Antibody recognition of the sulfur carrier protein ThiS

The site on ThiS, a sulfur carrier protein from Bacilli, posed a mixed chemical problem. Its strands placed acidic side chains among nonpolar ones, while its glycine-rich loops offered much of their surface as backbone. An antibody Fv therefore had to accommodate charges, hydrophobic patches and peptide groups within one interface.

Target sequence: MKLIINGAEREVDGVQTIADVVAHFGLAGKPLVVEADGAVLTAEQWETADVHANMQIELVHFVGGG

Starting Fv: VH: EVQLVESGGGLVQPGGSLRLSCAASGFNFEYRSFNWVRQAPGKGLEWVGQIGNGLVSYTTHYAESVKGRFTISRDDSKNSLYLQMNSLKTEDTAVYYCARWSGLFGVLDYWGQGTTVTVSS VL: DIVMTQTPLSLSVTPGQPASISCKSSQSLVDSNGKTLLNWVLQKPGQSPQRLIYEASSRFSGVPDRFSGSGSGTDFTLKISRVEAEDVGVYYCMQSLGPPTFGQGTKLEIK

Computed backbone of the complex, before any changes:
Amino acid sequence: MKLIINGAEREVDGVQTIADVVAHFGLAGKPLVVEADGAVLTAEQWETADVHANMQIELVHFVGGG
Amino acid sequence: EVQLVESGGGLVQPGGSLRLSCAASGFNFEYRSFNWVRQAPGKGLEWVGQIGNGLVSYTTHYAESVKGRFTISRDDSKNSLYLQMNSLKTEDTAVYYCARWSGLFGVLDYWGQGTTVTVSS
Amino acid sequence: DIVMTQTPLSLSVTPGQPASISCKSSQSLVDSNGKTLLNWVLQKPGQSPQRLIYEASSRFSGVPDRFSGSGSGTDFTLKISRVEAEDVGVYYCMQSLGPPTFGQGTKLEIK
């Protein structure tokens, strides 16, 4: 399905929930904040929040320069 | 809409100090990481430093050229990012931008309009 | 620090013609997940920088499809298939594998 991930259109297959999207990007278990359509989601909510086509998702992972 | 607005630039003598501010709106500031980038007159972009969010205990990193002289801080209650510049040198003359870290792609996804710092006698 | 080297530093192009900008890094920009942490930034005259390309070849939303990025490892290219007047500005490559560093910039002008 087509999703908008951090401002970019991405075709992401095999995902049903926000947790699936997090795992798709290899971020499971990392310090991460998820925003879906402007709302911040708790880790518990990732497991039950369904994704839809064109959903706006922000995966906020700290990538430091150090 | 995402907005970043720098302020606090001005003229300062070598050895002086100046504090820049970056006011943010249109997104959840407390969960984001931020960078300062500068551009000397007629020159290219130079990364100055970064500050993380609370998940990484607000860790900071600096370019070697500014270590020990510049300090990045943030106030999440005011949606504001700061750059404290001490022991200023003429080489620090530049437009200073604040920029938001993308969180995923390793990109500075939104930039402010910049504020000008001139270090001159 | 990872050194980023751009060529050419200046480019003058007739409207409608292609442009090509090279960026080379002093070390591989591929992270442990196989992602290439190279991006391209455009600074139009009198404006602040703006995002263009991420992960070497992917466009952000709103970036015209005449822009394409390619390359892997240490050698990268940004191409504009047909240069338009609005494309004038300075193009920077940037790496984010380590502490961010930029290329010197390539000034694109219309002749």
């Amino acid at each position: 399905m087509k999703l908008i991930i951090n401002g970019a259109e991405r075709e992401v297959d095999g995902v049903q929930t926000i947790a699936d999207v997090v795992a798709h990007f290899g971020l499971a278990g990392k310090p991460l904040v998820v925003e879906a359509d402007g709302a911040v989601l708790t880790a518990e909510q990732w497991e039950t929040a369904d994704v839809h086509a064109n959903m706006q998702i922000e995966l906020v992972h700290f990538v430091g320069g150090g | 809409e995402v907005q970043l607005v720098e302020s606090g630039g001005g003229l300062v003598q070598p050895g002086g100090s100046l504090r820049l501010s970056c006011a943010a709106s249109g997104f959840n500031f407390e969960y984001r990481s931020f960078n300062w980038v500068r551009q000397a007159p007629g020159k290219g972009l130079e990364w100055v430093g970064q500050i993380g969010n609370g998940l990484v205990s607000y860790t900071t990193h600096y370019a070697e050229s500014v270590k020990g002289r510049f300090t990045i801080s943030r106030d999440d209650s005011k949606n504001s990012l700061y750059l404290q510049m001490n022991s200023l040198k003429t080489e620090d003359t530049a437009v200073y931008y604040c920029a938001r870290w993308s969180g995923l792609f390793g990109v500075l996804d939104y930039w402010g309009q910049g504020t000008t710092v001139t270090v001159s006698s | 620090d990872i050194v980023m080297t751009q060529t050419p530093l200046s480019l003058s192009v007739t409207p409608g013609q292609p442009a090509s900008i090279s960026c080379k890094s002093s070390q591989s920009l591929v992270d442990s997940n196989g992602k290439t942490l190279l991006n391209w930034v455009l600074q139009k005259p009198g404006q602040s920088p703006q995002r263009l390309i991420y992960e070497a070849s992917s466009r952000f939303s709103g970036v015209p499809d005449r822009f394409s990025g390619s390359g892997s490892g240490t050698d990268f290219t940004l191409k504009i298939s047909r240069v338009e007047a609005e494309d004038v500005g300075v193009y920077y490559c940037m790496q984010s594998l380590g502490p961010p560093t930029f290329g010197q910039g390539t000034k694109l002008e219309i002749k």

All structures and changes in binding described here were computed, and none was measured. Antibody residues are marked HC (heavy chain) or LC (light chain) and numbered sequentially along each chain; unmarked residues belong to ThiS. Each variant was made from, and compared with, the working design, the best up to that point.

1. HC R100K/G103S changed HC Arg100, which grazed Glu58, and HC Gly103, whose backbone hydrogen-bonded to that of His61. Predicted binding was weaker. The complex could not be modelled reliably, and the effects of the two replacements could not be separated.

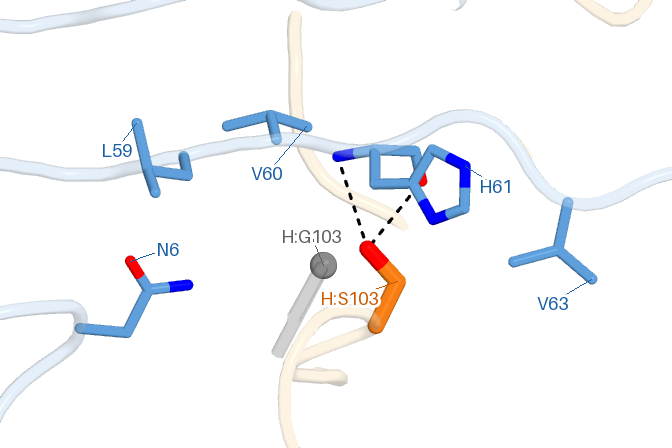
HC G103S near Leu59, Val60 and His61, with the old residue in gray, the new in orange and the target in blue. Here and below, any dashes link polar atoms that lie close in one sampled model; the discussion ignores those that don't recur across predictions.

2. In HC T59W/W101F, the original threonine lay against Phe62, and the original tryptophan packed against Val63 and hydrogen-bonded to its backbone. The pair was computed to be unfavorable, with no dependable structure. Phenylalanine lacks the indole NH donor, but the added bulk at HC 59 could equally have been responsible.

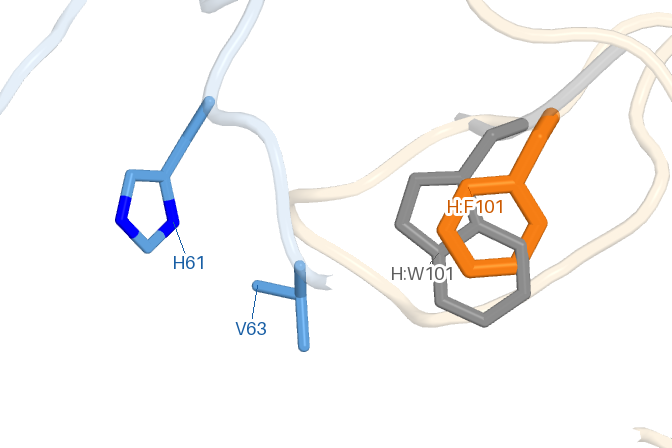
HC W101F beside His61 and Val63.

3. HC G103T was combined with LC A56V/P99S. HC Gly103 had its backbone bond to His61, LC Pro99 rested on Gly65, and LC Ala56 had no lasting target contact. The variant had weaker predicted binding and an uncertain geometry. A branched residue may have strained the loop, although no replacement was tested separately.

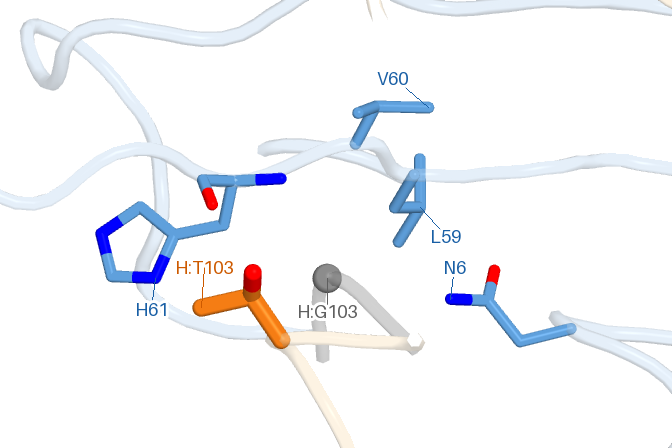
HC G103T with Asn6, Leu59, Val60 and His61.

4. HC G103L alone replaced the glycine paired with the His61 backbone. It was computed to be unfavorable. Its contacts could not be established, but leucine was plausibly too large for a position where the two main chains approached closely.

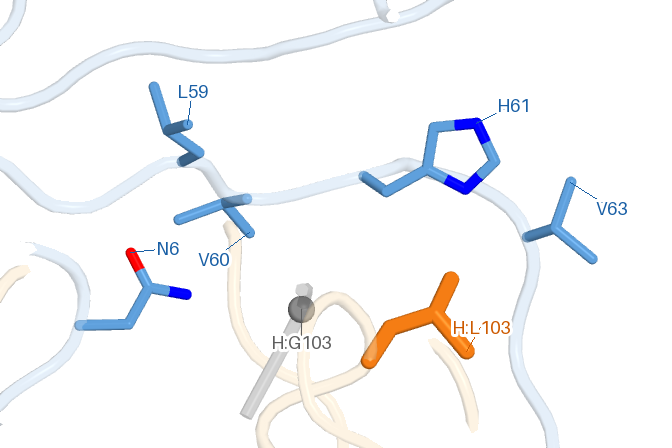
HC G103L among Asn6, Leu59, His61 and Val63.

5. HC W101M exchanged the indole that touched and hydrogen-bonded to Val63 for a flexible thioether. Predicted binding was essentially unchanged, and the replacement was not kept. Although methionine could not be placed with confidence, the result suggested that the indole's hydrogen bond contributed little net benefit.

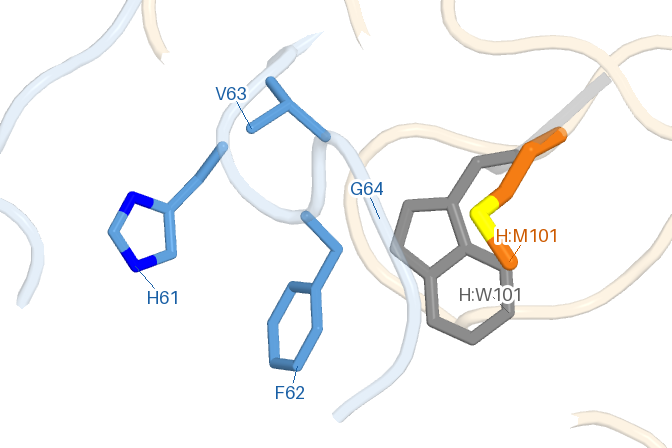
HC W101M alongside His61, Phe62, Val63 and Gly64.

6. HC W101Q with LC G98T altered the same Val63 contact and a glycine that brushed Gly65. The combination was computed to be about neutral, so the starting Fv remained the working design. No reliable arrangement emerged. Unless the two effects cancelled, HC 101 again appeared not to need an aromatic ring.

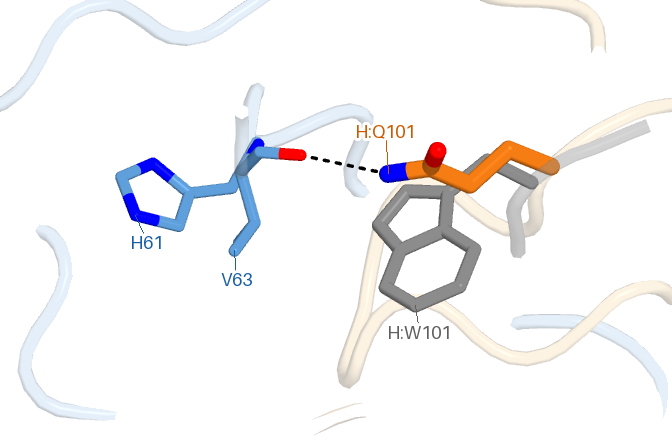
HC W101Q next to His61 and Val63.

7. HC Y31F/L104V involved two packing residues: the tyrosine met Val33 and Val40, and the leucine met Asn6, Phe25 and Leu59. Weaker binding was predicted, without a trustworthy structure. Valine may have been too short to reach the leucine's partners, though loss of the tyrosine hydroxyl could also have mattered.

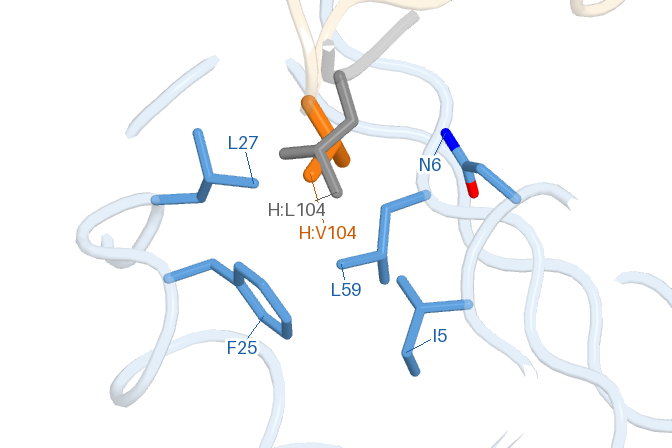
HC L104V with Asn6, Phe25, Leu27 and Leu59.

8. HC L55M/S102N replaced a leucine lying against Pro31 and Leu32 and a serine whose backbone hydrogen-bonded to Asn6. Predicted binding was stronger, and this became the working design. HC Met55 touched Pro31 and Phe62, while HC Asn102 packed against Asn6 and hydrogen-bonded to both its backbone and its side chain. Elsewhere, HC Arg100 gained a salt bridge to Glu58, HC Asn28 reached Val40 and LC Phe60 reached Gly7, while HC Phe105 left Ile5. An amide, being both donor and acceptor, probably suited Asn6, but either replacement could have supplied the gain.

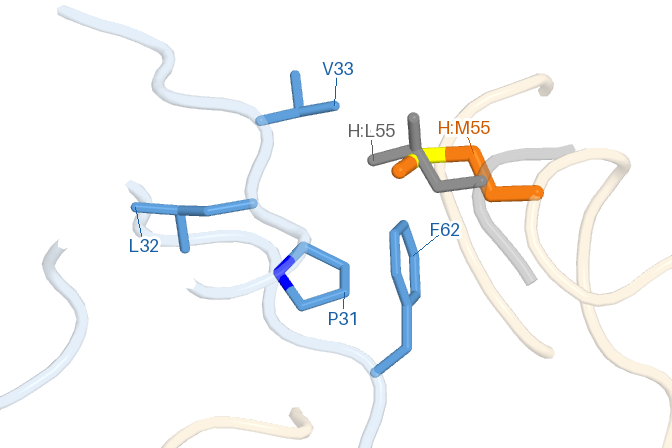
HC L55M near Pro31, Leu32, Val33 and Phe62.

9. HC N28R/Y31W enlarged two neighbors of Val40. The asparagine had also packed against and hydrogen-bonded to Glu35, and the tyrosine had touched Val33. The variant was computed to be strongly unfavorable and gave no credible geometry. Crowding against the target's surface may have outweighed any attraction between arginine and Glu35.

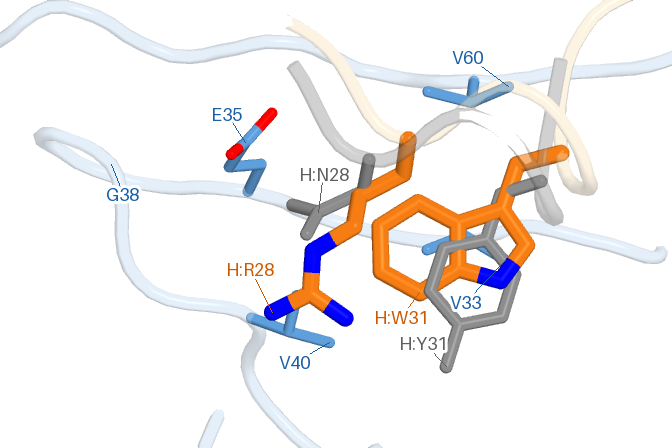
HC N28R/Y31W with Val33, Glu35, Gly38 and Val40.

10. HC R32K was paired with LC S61Y. The arginine formed salt bridges to Glu35 and Glu58 and lay on Val60; the serine shared a backbone hydrogen bond with Gly7. Predicted binding weakened. HC Lys32 kept Glu35 and Val60 but lost Glu58, whereas LC Tyr61 preserved the backbone bond and added packing against Ile4. The lost bridge was the likelier cause, since a compact ammonium group spans separate carboxylates less readily than guanidinium does.

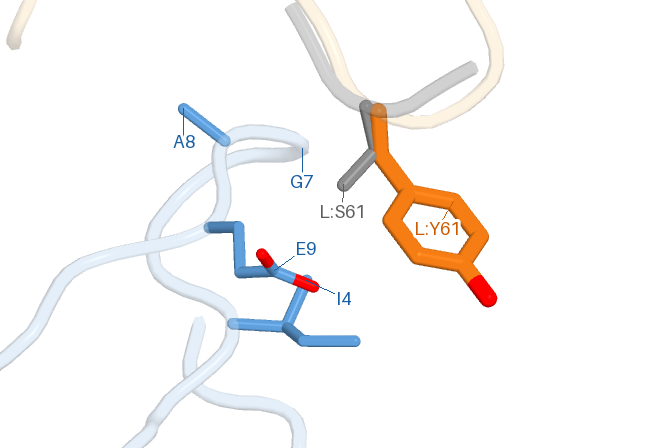
LC S61Y beside Ile4, Gly7, Ala8 and Glu9.

11. HC G52Q added a side chain where glycine had made no persistent target contact. It was computed to be favorable and was carried forward. The glutamine only skimmed Val63 and Gly65, so direct contacts did not readily explain the gain.

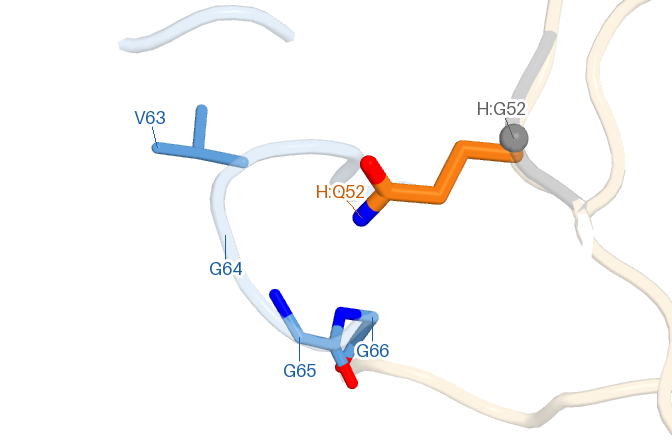
HC G52Q near Val63, Gly64, Gly65 and Gly66.

12. HC N28H/N53P replaced two asparagines. HC Asn28 hydrogen-bonded to Glu35 and packed against it and Val40, while HC Asn53 by then rested on Phe62. Stronger binding was predicted, and both replacements joined the working design. HC His28 retained the packing but hydrogen-bonded to the Gly38 backbone instead, HC Pro53 stayed on Phe62, and HC Arg32 added packing against Glu58. The new hydrogen bond, a loop stiffened by proline, or both may have helped.

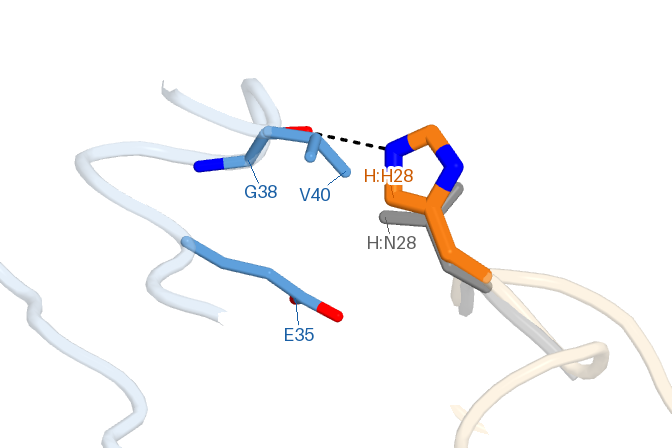
HC N28H with Glu35, Gly38 and Val40.

13. HC Y31G/P53S removed the tyrosine ring from Val33 and Val40 and the proline ring from Phe62. Predicted binding was much weaker. HC Gly31 made only glancing contact with Val33, Val60 and Phe62, and HC His28 lost its bond to Gly38, although HC Ser53 still met Phe62. Reduced hydrophobic burial was a likely cost, and both replacements could have loosened their loops.

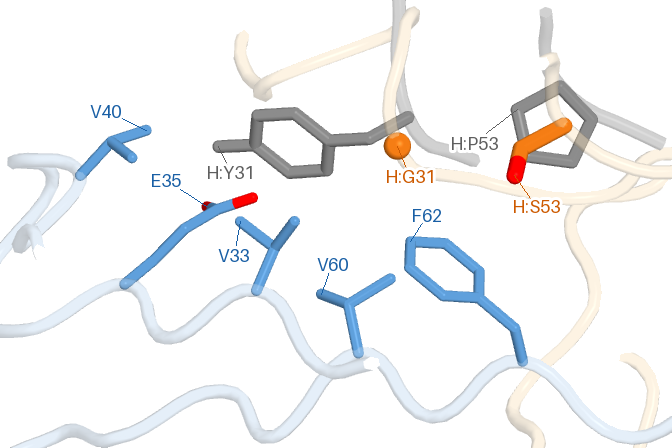
HC Y31G/P53S among Val33, Val40, Val60 and Phe62.

14. HC R100K, this time alone, changed the arginine that now formed a salt bridge with Glu58. The replacement was computed to be unfavorable. Lysine scarcely reached Glu58, and packing was lost between HC Arg32 and Glu58 and between HC Asn102 and Asn6. HC Asp109 no longer sat near the like charge of Glu58, but any relief was insufficient. Arginine's reach and hydrogen-bonding geometry apparently mattered beyond its charge.

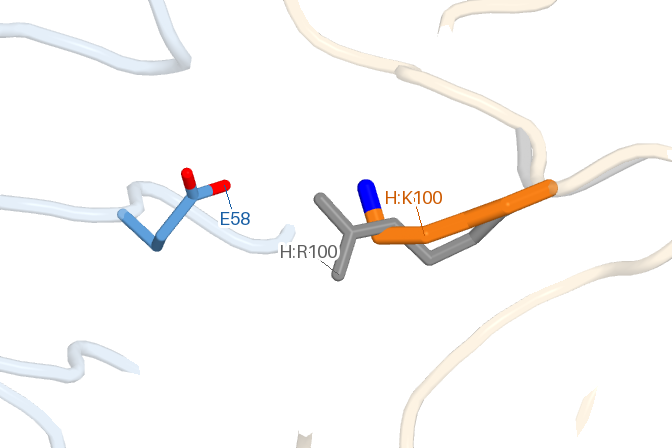
HC R100K and target Glu58.

15. HC L104Y came with LC S61N. The leucine nestled against Asn6, Phe25 and Leu59, and the serine hydrogen-bonded to the backbones of Gly7 and Glu9. Far weaker binding was predicted, and the new contacts remained undetermined. Together with the valine variant, this hinted at a site fitted to leucine, although each test included a second replacement.

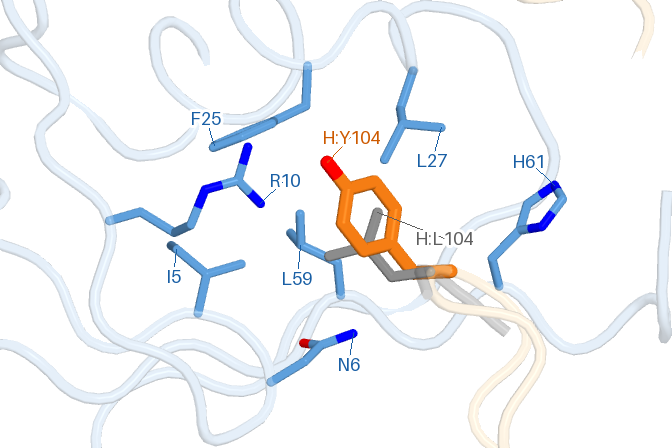
HC L104Y with Asn6, Phe25, Leu27 and Leu59.

16. HC N102Q lengthened by one methylene the side chain that engaged both the backbone and the side chain of Asn6. This was computed to be strongly unfavorable. Glutamine still touched and hydrogen-bonded to Asn6 but lost the bond to its backbone. The HC Arg100 salt bridge also disappeared, as did packing of HC Arg32 against Glu58 and of HC Leu104 against Phe25. The extra length probably displaced the surrounding loop.

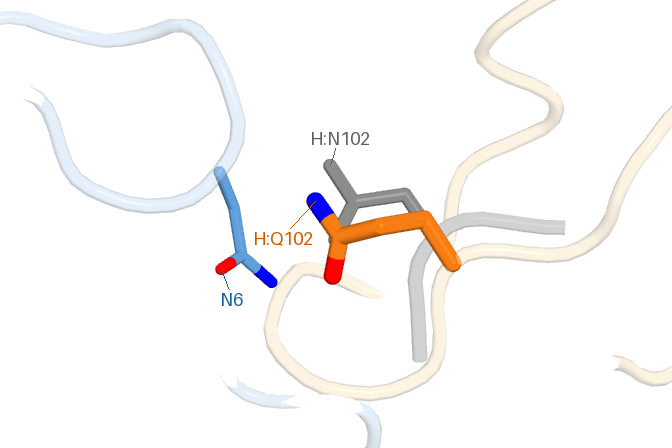
HC N102Q and target Asn6.

17. HC F105I put a branched aliphatic group in place of the ring lying on Asn6 and Ala8. Predicted binding was far weaker. No reliable structure was available to explain this, but a flat ring may cover this target loop in a way that isoleucine cannot.

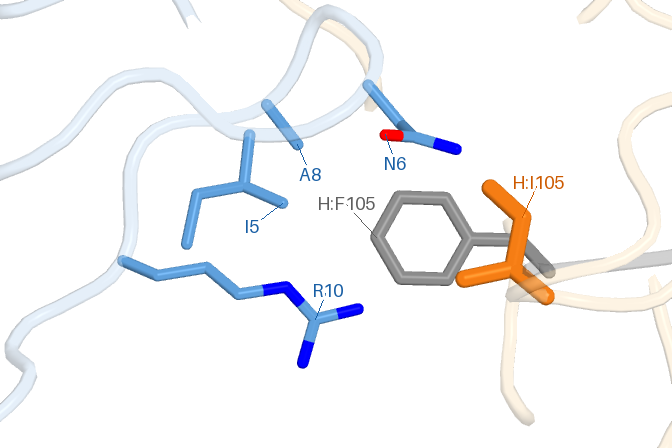
HC F105I near Ile5, Asn6, Ala8 and Arg10.

18. HC V56L/G103S/G106V changed three lightly engaged residues. In the working design, HC Val56 only brushed Phe62, HC Gly103 only brushed His61, and HC Gly106 had no stable contact. The variant was computed to be favorable and was retained. HC Leu56 packed against Phe62, HC Ser103 hydrogen-bonded to the His61 backbone, and HC Val106 still lacked a steady partner. HC Tyr31 shifted from Val40 to Phe62, and HC Asn102 lost its packing against Asn6 while keeping its hydrogen bonds. Fuller coverage of Phe62 and the serine's bond were plausible contributors, though neither was isolated. The loss in variant 1 may thus have come from HC R100K rather than from the serine.

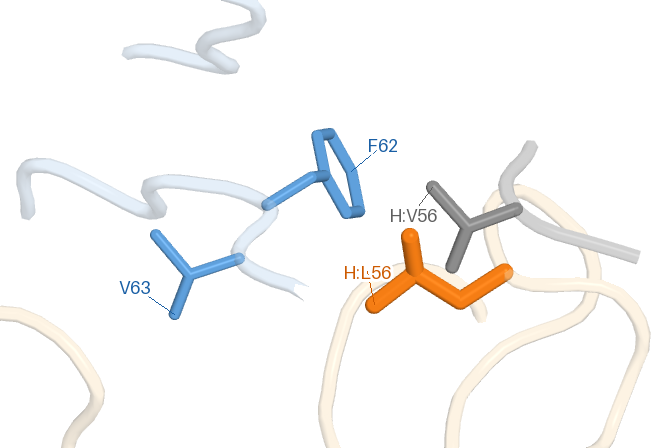
HC V56L beside Phe62 and Val63.

Variant 18 was the best design overall. It carried HC N28H/G52Q/N53P/L55M/V56L/S102N/G103S/G106V with an unchanged light chain. Its predicted binding was far stronger than that of the starting Fv, and its interface was modelled with confidence.

Final Fv: VH: EVQLVESGGGLVQPGGSLRLSCAASGFHFEYRSFNWVRQAPGKGLEWVGQIQPGMLSYTTHYAESVKGRFTISRDDSKNSLYLQMNSLKTEDTAVYYCARWNSLFVVLDYWGQGTTVTVSS VL: DIVMTQTPLSLSVTPGQPASISCKSSQSLVDSNGKTLLNWVLQKPGQSPQRLIYEASSRFSGVPDRFSGSGSGTDFTLKISRVEAEDVGVYYCMQSLGPPTFGQGTKLEIK

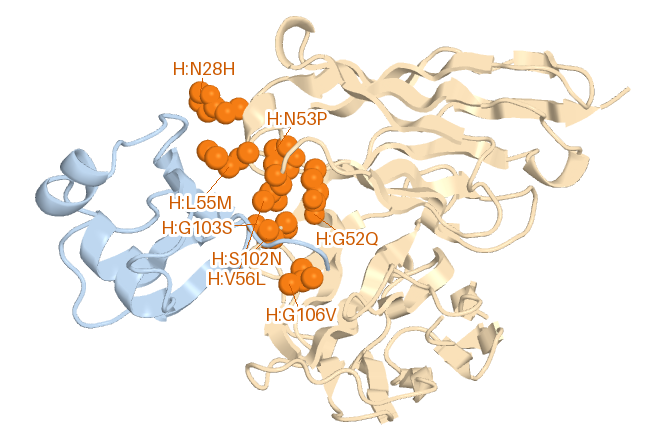
The final complex, with ThiS in pale blue, the Fv in pale orange and side chains that differ from the start as orange spheres.

Against this target, the predictions favored a closely fitted third heavy-chain loop: asparagine at HC 102 to hydrogen-bond with Asn6, a small residue such as serine at HC 103 beside the His61 backbone, leucine at HC 104 against Phe25 and Leu59, and phenylalanine at HC 105 over Asn6 and Ala8. For the acidic patch they favored arginines, with HC 32 spanning Glu35 and Glu58 and HC 100 meeting Glu58. Around Phe62 they favored the largely nonpolar cluster of HC Tyr31, Pro53, Met55 and Leu56, while HC His28 and LC Ser61 bonded to the backbones of Gly38 and Gly7. Several of these preferences rested on combined replacements. Glutamine at HC 52 helped on its own for no evident structural reason, and HC 101 appeared comparatively tolerant.

The predictions disfavored lysine in place of either arginine, a longer amide at HC 102, bulk at HC 103 and isoleucine at HC 105, as well as every variant that altered HC Tyr31 or HC Leu104. Preserving charge or hydrophobicity was often not enough, and the modelled interface appeared to depend on side-chain length and shape as well.